Substitutions in a minibinder against Lysobacter nitrile hydratase

The target is nitrile hydratase from Lysobacter, possibly a single domain of it.

Target sequence: MANQSQTLALLKGLAEDDALRARMETDPVATLAEFGFVVDPSIAPERVSLPSKEHLRENADKFARQLEATSGWIIFCR

Starting binder: SNKRAAFSRSKDRMRKHYKKKGVDADEFIKIVDDNIDEDAEVVMAKLKAKVEEMKGDNPEGVIEAAAGILMVHTIINIFQPPN

Modelled complex:
């Protein structure tokens, strides 16, 4: 279960850490789980193409808000 | 767009997955497909409204399907850039 701190850590990592970016691109389910995001592997994309580090930095607040809103609804569904 | 292509790859998997759980996900899939470029908050509001229409005897299953599909949209929207 992701909290605000985990969300910010994910986005910061994807903006700074090449090894994390590579893992995210090849296995988004497992990588998101490292930061507490539960994604159903039966429906999730198998790979993603990350935006640039600069794009993530420029949009970090917006993306954090979107991830937190989505994660909050999934938690509510329990 | 790249987002639409990515979501198209997931659509059949979503239908099959939720059909096994007794949930017809077609309405949720349509909402995301029609709003592929919209922010997660816009799509979430539309999915919540559709969930209220569909609940019936399996409210947890319907809610779970909508939330799972929303997460896929959010991942694609953030992590699959337009170009």
């Amino acid at each position: 279960m992701a909290n605000q701190s985990q969300t910010l850590a994910l986005l910061k990592g994807l903006a700074e850490d090449d090894a994390l970016r590579a893992r995210m691109e090849t296995d988004p389910v497992a990588t998101l789980a490292e930061f507490g995001f539960v994604v159903d592997p039966s429906i999730a994309p198998e790979r993603v193409s990350l935006p640039s580090k600069e794009h993530l930095r420029e949009n970090a607040d917006k993306f954090a808000r979107q991830l937190e809103a989505t994660s909050g609804w999934i938690i509510f569904c329990r | 767009s790249n987002k639409r292509a990515a979501f198209s790859r997931s659509k059949d998997r979503m239908r099959k997955h939720y059909k096994k759980k007794g949930v017809d996900a077609d309405e949720f899939i349509k909402i995301v497909d029609d709003n592929i470029d919209e922010d997660a908050e816009v799509v979430m509001a539309k999915l919540k409204a559709k969930v209220e229409e569909m609940k019936g005897d399996n409210p947890e299953g319907v809610i779970e399907a909508a939330a799972g599909i929303l997460m896929v949209h959010t991942i694609i929207n953030i992590f699959q850039p337009p170009n």

All structures and outcomes here are computed, with the effect of each substitution inferred from a predicted complex and not measured.

1. Following E64V + F79A, the complex is predicted to be about equally stable, and the starting design remains the running best. The binder's Glu64 only grazes the target's Cys77, so valine gives up little. Its Phe79 lies among the target's Leu14, Met24, Val48 and Leu50, whereas alanine retains only Val48 and the backbone hydrogen bond to Ser49. The contacts do not explain why losing the ring costs so little.

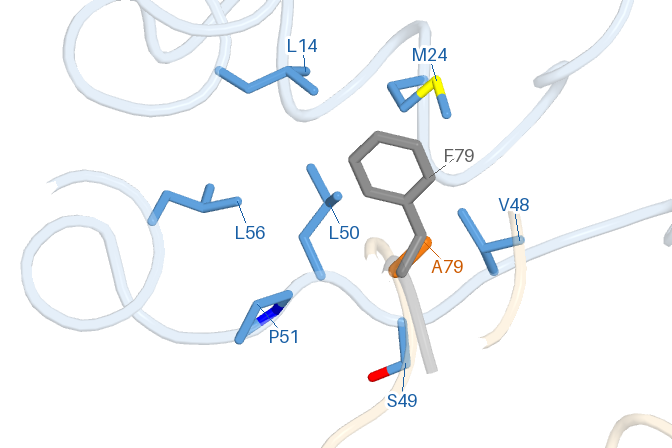
F79A, with the old side chain gray, the new one orange and target residues, including Leu14, Met24, Val48 and Leu50, blue. Dashes in these pictures mark polar contacts in a single prediction; some don't hold up in repeat predictions, and the text doesn't count them.

2. With M44Y + I69R applied, modelled binding is presumably much reduced, and the pair is dropped. The binder's Met44 had rested against the target's Ala69 and Trp73, while its Ile69 just brushed the target's Ile43. This candidate cannot be placed reliably on the target, so its new contacts are unknown. A rigid ring replacing methionine and a charge near a hydrophobic surface are both plausible culprits.

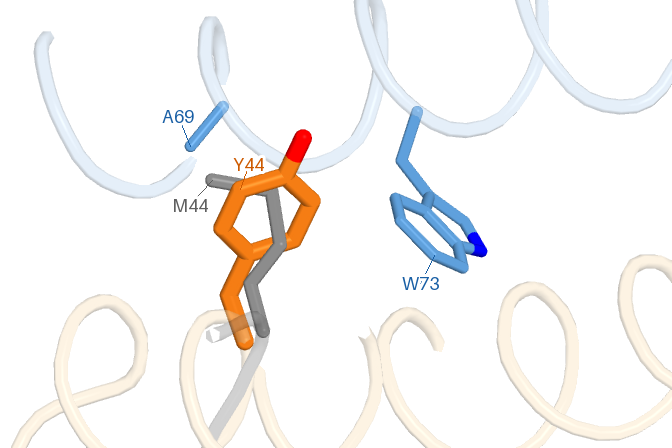
M44Y beside the target's Ala69 and Trp73.

3. From what the model says, H17K + V72T likely enhances binding, and this becomes the running best. The binder's His17 hydrogen-bonded to the target's Asp40 and touched Ser42 and Ile43; lysine concentrates on Asp40, forming a salt bridge. The binder's Val72 lay against the target's Ile43 and Pro45, which the similarly sized threonine touches only lightly. The charge pair is an attractive explanation, but the two substitutions cannot be separated.

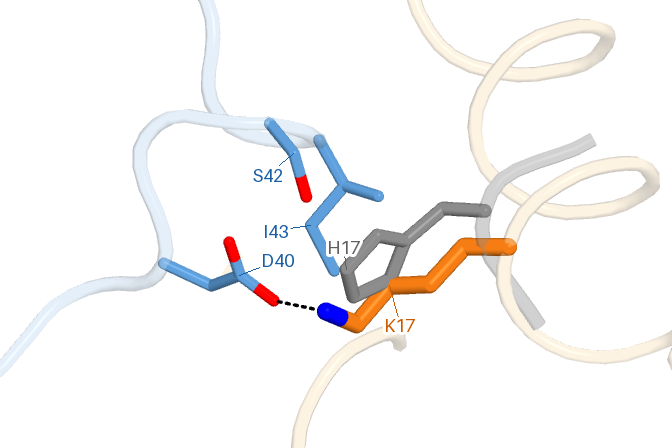
H17K with the target's Asp40, Ser42 and Ile43.

4. Following M14W + Q80V, the predicted complex is far less stable, so neither is kept. Tryptophan at binder position 14 meets the target's Ile43 as methionine did, but the binder's neighboring Tyr18 loses that contact, suggesting crowding. At binder position 80, valine touches the target's Val48 but gives up glutamine's hydrogen bond to the Ser49 backbone.

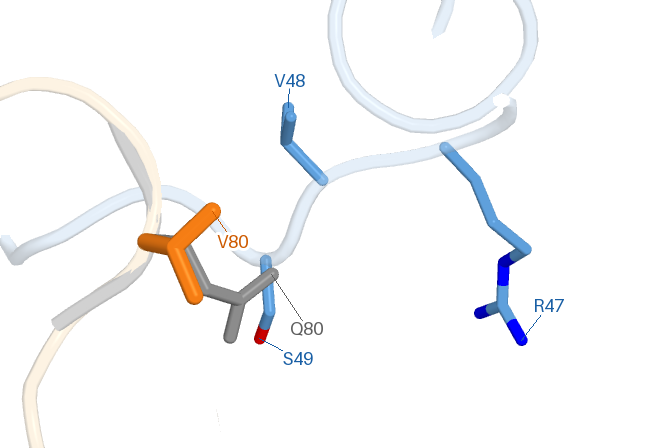
Q80V near the target's Arg47, Val48 and Ser49.

5. With I78V + F79H applied, binding is expected to be sharply reduced, and the running best stands. Valine at binder position 78 still reaches the target's Phe63 and Leu67. In the running best, the binder's Phe79 fills a pocket of target residues Leu11, Leu14, Met24, Val48, Leu50 and Leu67; histidine loses Leu11, Leu14 and Leu67. Burying a polar ring here is probably costly, though the shorter valine may contribute.

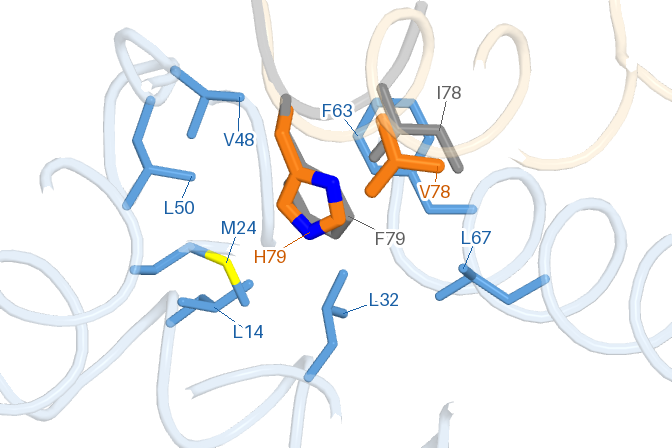
F79H + I78V among the target's Leu14, Met24, Val48, Leu50, Phe63 and Leu67.

6. According to the model, E41H + F79I likely diminishes binding greatly, and it is discarded. Histidine at binder position 41 lies against the target's Arg65 and Gln66 without glutamate's hydrogen bond to Gln66. Isoleucine at binder position 79 is hydrophobic, yet it too misses the target's Leu11, Leu14 and Leu67. Its branched shape may fit poorly; lost volume alone is an incomplete explanation, since alanine was tolerated in the starting design.

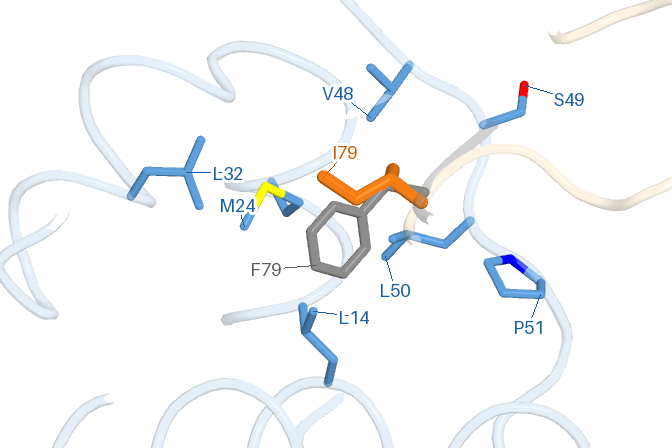
F79I with the target's Leu14, Met24, Val48 and Leu50.

7. Following S10V + A40T, the complex is computed to be more stable, and both carry forward in the new running best. The binder's Ser10 hydrogen-bonded to the backbone of the target's Ile43, and valine trades that bond for nonpolar contact with the same residue. Threonine at binder position 40 sits against the target's Gln66, as alanine did. Better burial of Ile43 could account for the gain, although neither substitution is tested alone.

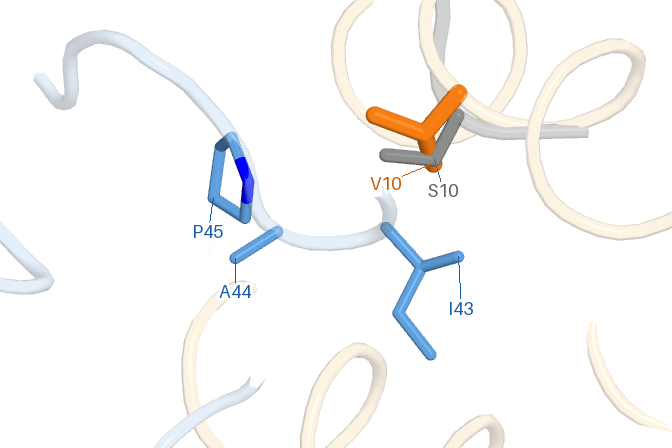
S10V beside the target's Ile43, Ala44 and Pro45.

8. With R13P + A67L applied, predicted binding is reduced, and the pair is set aside. The binder's Arg13 hydrogen-bonds to the backbone of the target's Ser42 and forms a salt bridge with Glu46. Proline does neither and may distort the binder's first helix. Leucine at binder position 67 meets the target's Trp73 and Ile74 just as alanine does, so its extra bulk finds no new partner.

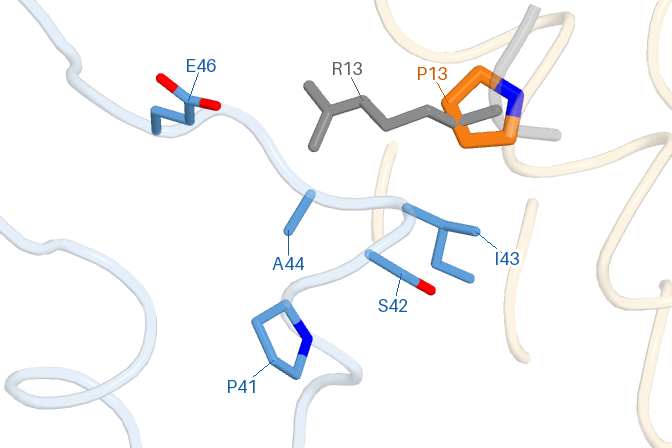
R13P facing the target's Ser42, Ile43 and Glu46.

9. The model suggests that A67W + L70W greatly diminishes binding, so the running best is unchanged. The binder's new Trp67 exchanges the target's Ile74 for Met1, while its Trp70 adds the target's Ala69 to leucine's partners, Thr70 and Trp73. Meanwhile the binder's Met44 and Leu47 lose the target's Ala69 and Trp73, respectively. The large rings probably pry open a closely fitted patch.

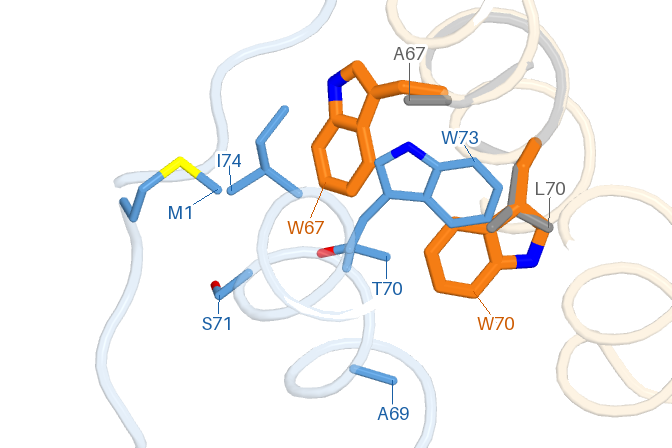
A67W + L70W around the target's Ala69, Thr70, Trp73 and Ile74.

10. Following K3R + I63E, the modelled complex is more stable, and this candidate takes over as the running best. Neither lysine nor arginine at binder position 3 engages the target consistently. The binder's Ile63 touched the target's Ile74 and Cys77, whereas glutamate lies along Trp73, Phe76 and Cys77 and hydrogen-bonds to Trp73. A carboxylate is a natural partner for the indole NH, which makes this the likelier, though unisolated, source of the gain.

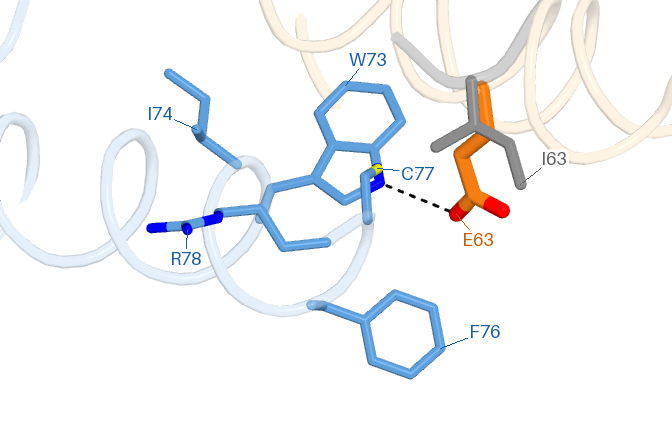
I63E with the target's Trp73, Ile74, Phe76 and Cys77.

11. With E41N + F79H applied, binding is presumably much reduced in the model, and both are dropped. The shorter asparagine at binder position 41 loses glutamate's hold on the target's Gln66. The binder's His79 again keeps the target's Met24, Val48 and Leu50 but none of the pocket's other leucines. A similar result with a different accompanying substitution strengthens the case against histidine.

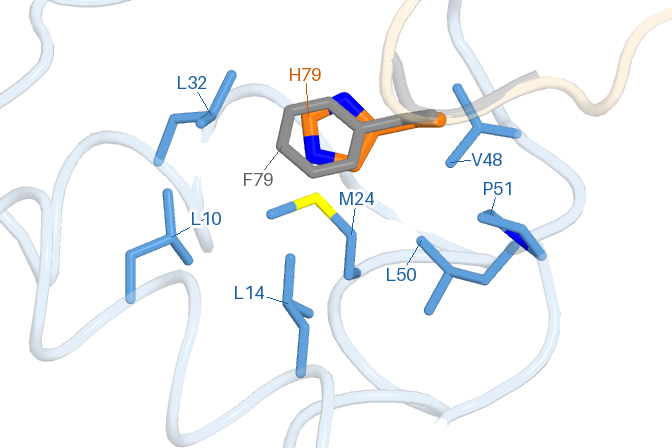
F79H among the target's Leu14, Met24, Val48 and Leu50.

12. From what the model says, A66M + F79E likely weakens binding severely, and it is not retained. Methionine at binder position 66 touches the target's Trp73, as alanine does, but the binder's Met44 loses that ring. Glutamate at binder position 79 contacts only the target's Val48 and Ser49, largely vacating the pocket. That is consistent with the high cost of burying a charge among hydrocarbon side chains.

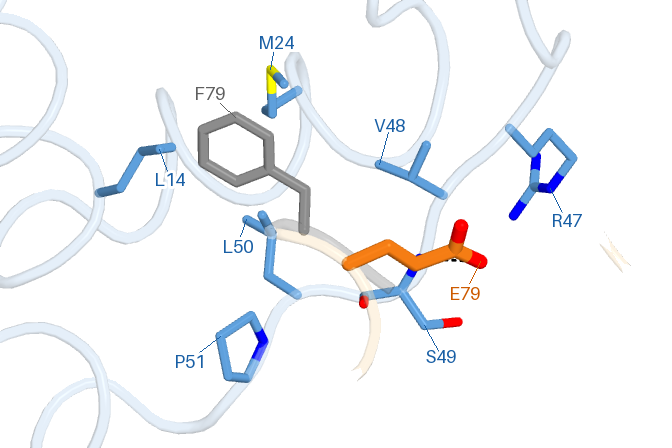
F79E near the target's Val48, Ser49 and Leu50.

13. Following I78V + F79Y, the complex is predicted to be much less stable, and the running best holds. The binder's Val78 keeps the target's Phe63 but loses Leu67. Its Tyr79 preserves most of phenylalanine's contacts, exchanging the target's Leu11 for Leu32, so the pocket is still occupied. A buried hydroxyl without a partner may be the problem, but I78V also appeared in candidate 5 and could share the blame.

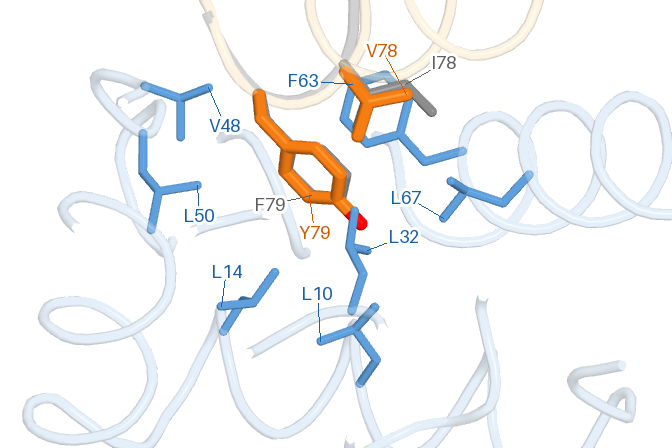
F79Y + I78V with the target's Leu14, Leu32, Val48, Leu50, Phe63 and Leu67.

14. With R13Y + E41L applied, binding is expected to be roughly maintained, which leaves the running best in place. The binder's Tyr13 only skims the target's Ser42 and Ile43, forfeiting arginine's hydrogen bond and salt bridge. Its Leu41 touches the target's Gln66 without bonding to it. These polar links seem dispensable, which points to proline's backbone effect or A67L in candidate 8, and toward position 79 in candidates 6 and 11.

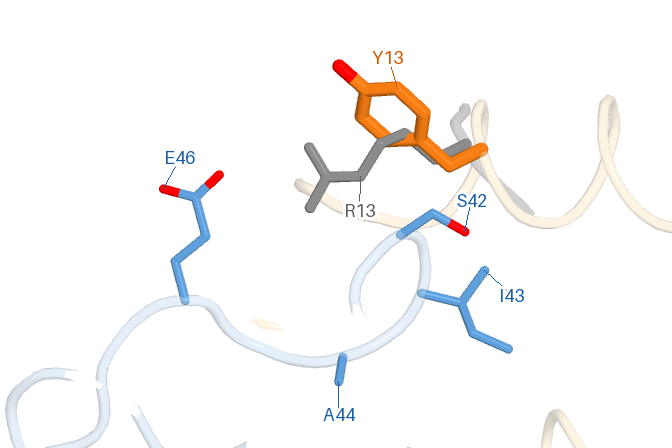
R13Y beside the target's Ser42, Ile43 and Glu46.

15. By the model's estimate, V10L + F79M likely diminishes binding, and it is passed over. Leucine at binder position 10 extends beyond the target's Ile43 to Ala44 and Pro45. Methionine at binder position 79 retains the target's Leu14, Met24, Val48 and Leu50 but misses Leu11 and Leu67. The loss is milder than with histidine, isoleucine, glutamate or tyrosine, perhaps because a flexible nonpolar chain adapts better, though the accompanying substitutions differ.

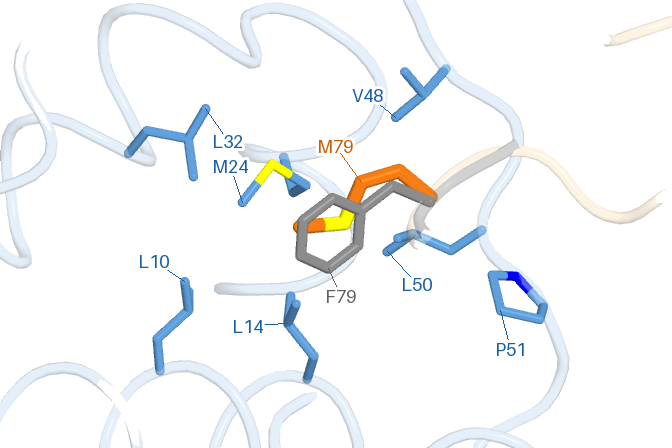
F79M among the target's Leu14, Met24, Val48 and Leu50.

16. Following L47V + E64R, the computed complex is about equally stable, and neither is adopted. Valine at binder position 47 still reaches the target's Trp73, although the binder's Met44 loses it. Arginine at binder position 64 lies against the target's Cys77 and hydrogen-bonds to its backbone. That bond brings no net benefit, possibly because it is exposed to water or offset by the looser fit around Trp73.

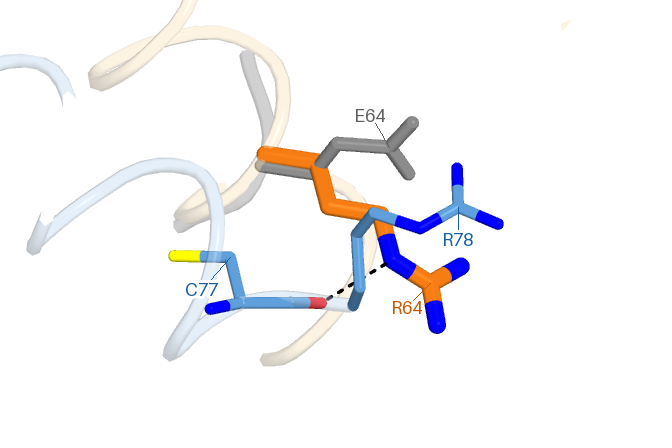
E64R next to the target's Cys77 and Arg78.

17. With K48R + E64P applied, predicted binding is essentially maintained, so the running best stays. Arginine at binder position 48 lays its long side chain against the target's Trp73, much like lysine. The binder's Pro64 makes contact with the target's Cys77. Valine, arginine and proline have now all been accommodated at position 64, suggesting that the interface asks little of it.

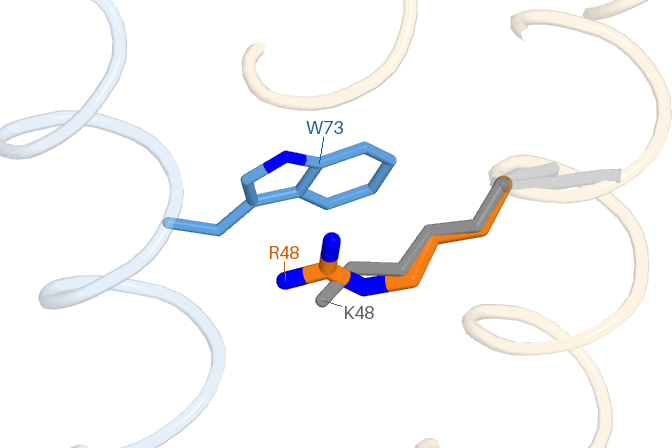
K48R against the target's Trp73.

18. The model indicates that A67K + T72Y likely diminishes binding, and the pair is rejected. The binder's Lys67 keeps the target's Trp73 but loses Ile74. In the running best, the binder's Thr72 hydrogen-bonds to the backbone of the target's Ile43; tyrosine gives this up to lie against Ala44 and Pro45. Either could matter, and every enlargement of the binder's Ala67 has accompanied a poorer prediction.

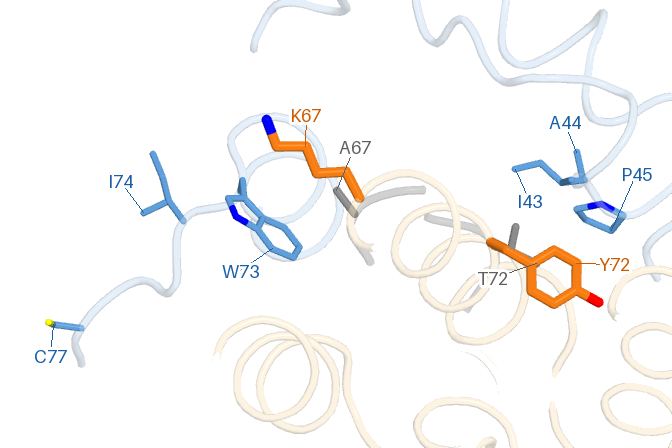
T72Y + A67K with the target's Ile43, Ala44, Pro45, Trp73 and Ile74.

19. Following Y18L + I78F, the complex is predicted to be far less stable, and neither is carried forward. Leucine at binder position 18 loses tyrosine's contact with the target's Ile43. The binder's Phe78 reaches beyond the target's Phe63 and Leu67 to Leu11 and Leu56, but its neighbor Phe79 loses Leu11, and the binder's Thr74 fits less closely against the target's Thr70. The adjacent rings may compete for space, and the uncovering of Ile43 may add to the loss.

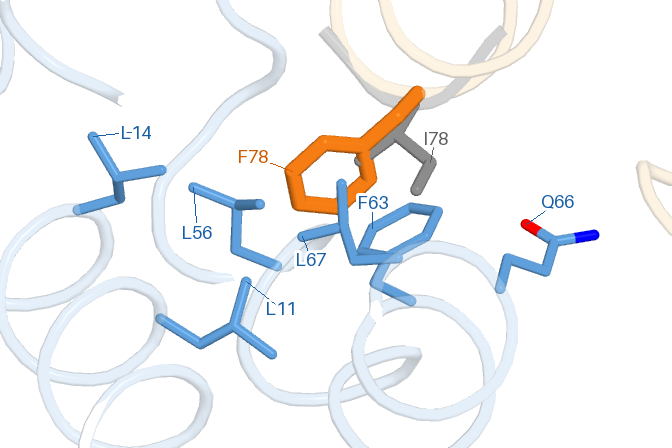
I78F among the target's Leu11, Leu56, Phe63 and Leu67.

The best design overall is candidate 10, which carries K3R + S10V + H17K + A40T + I63E + V72T. Its interface is modelled with confidence, and it is predicted to bind far better than the starting design.

Final binder: SNRRAAFSRVKDRMRKKYKKKGVDADEFIKIVDDNIDEDTEVVMAKLKAKVEEMKGDNPEGVEEAAAGILMTHTIINIFQPPN

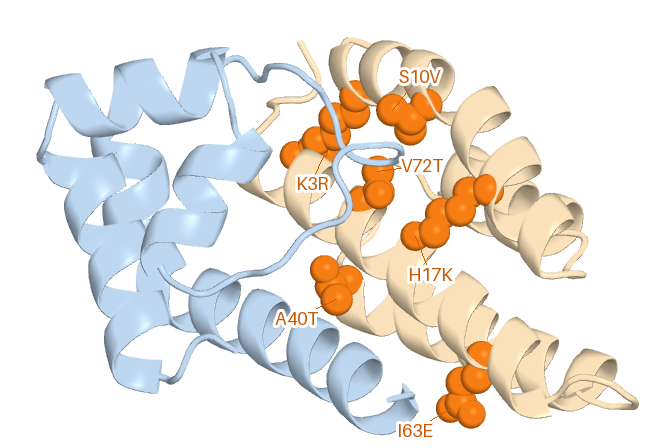
The whole final complex, with the target pale blue, the binder pale orange and the side chains that differ from the start as orange spheres.

The predictions favor a closely fitted hydrophobic core built on the binder's last helix. Phenylalanine is preferred at binder position 79, in the target pocket of Leu11, Leu14, Met24, Val48, Leu50 and Leu67, with Ile78 beside it against the target's Phe63 and Leu67. Polar or charged replacements at 79, a branched one, and resizing at 78 all accompany large losses, though the tolerance of alanine at 79 remains unexplained.

Around the target's Trp73, the predictions favor the binder's Met44 and Leu70, small residues at 66 and 67, and a hydrogen-bond acceptor such as glutamate at 63. Added bulk at 44, 66, 67 or 70 is best avoided.

Along the target loop from Asp40 to Pro45, they favor binder residues Val10, Met14 and Tyr18 covering Ile43, Thr72 bonding to its backbone, and a positive charge at 17 facing Asp40. The binder's Gln80 offers a further hydrogen bond, to the target's Ser49 backbone. Binder positions 13, 41, 47, 48 and 64 allow some variation, although proline at 13 is suspect. Because all substitutions come in pairs, each single-position preference remains an inference.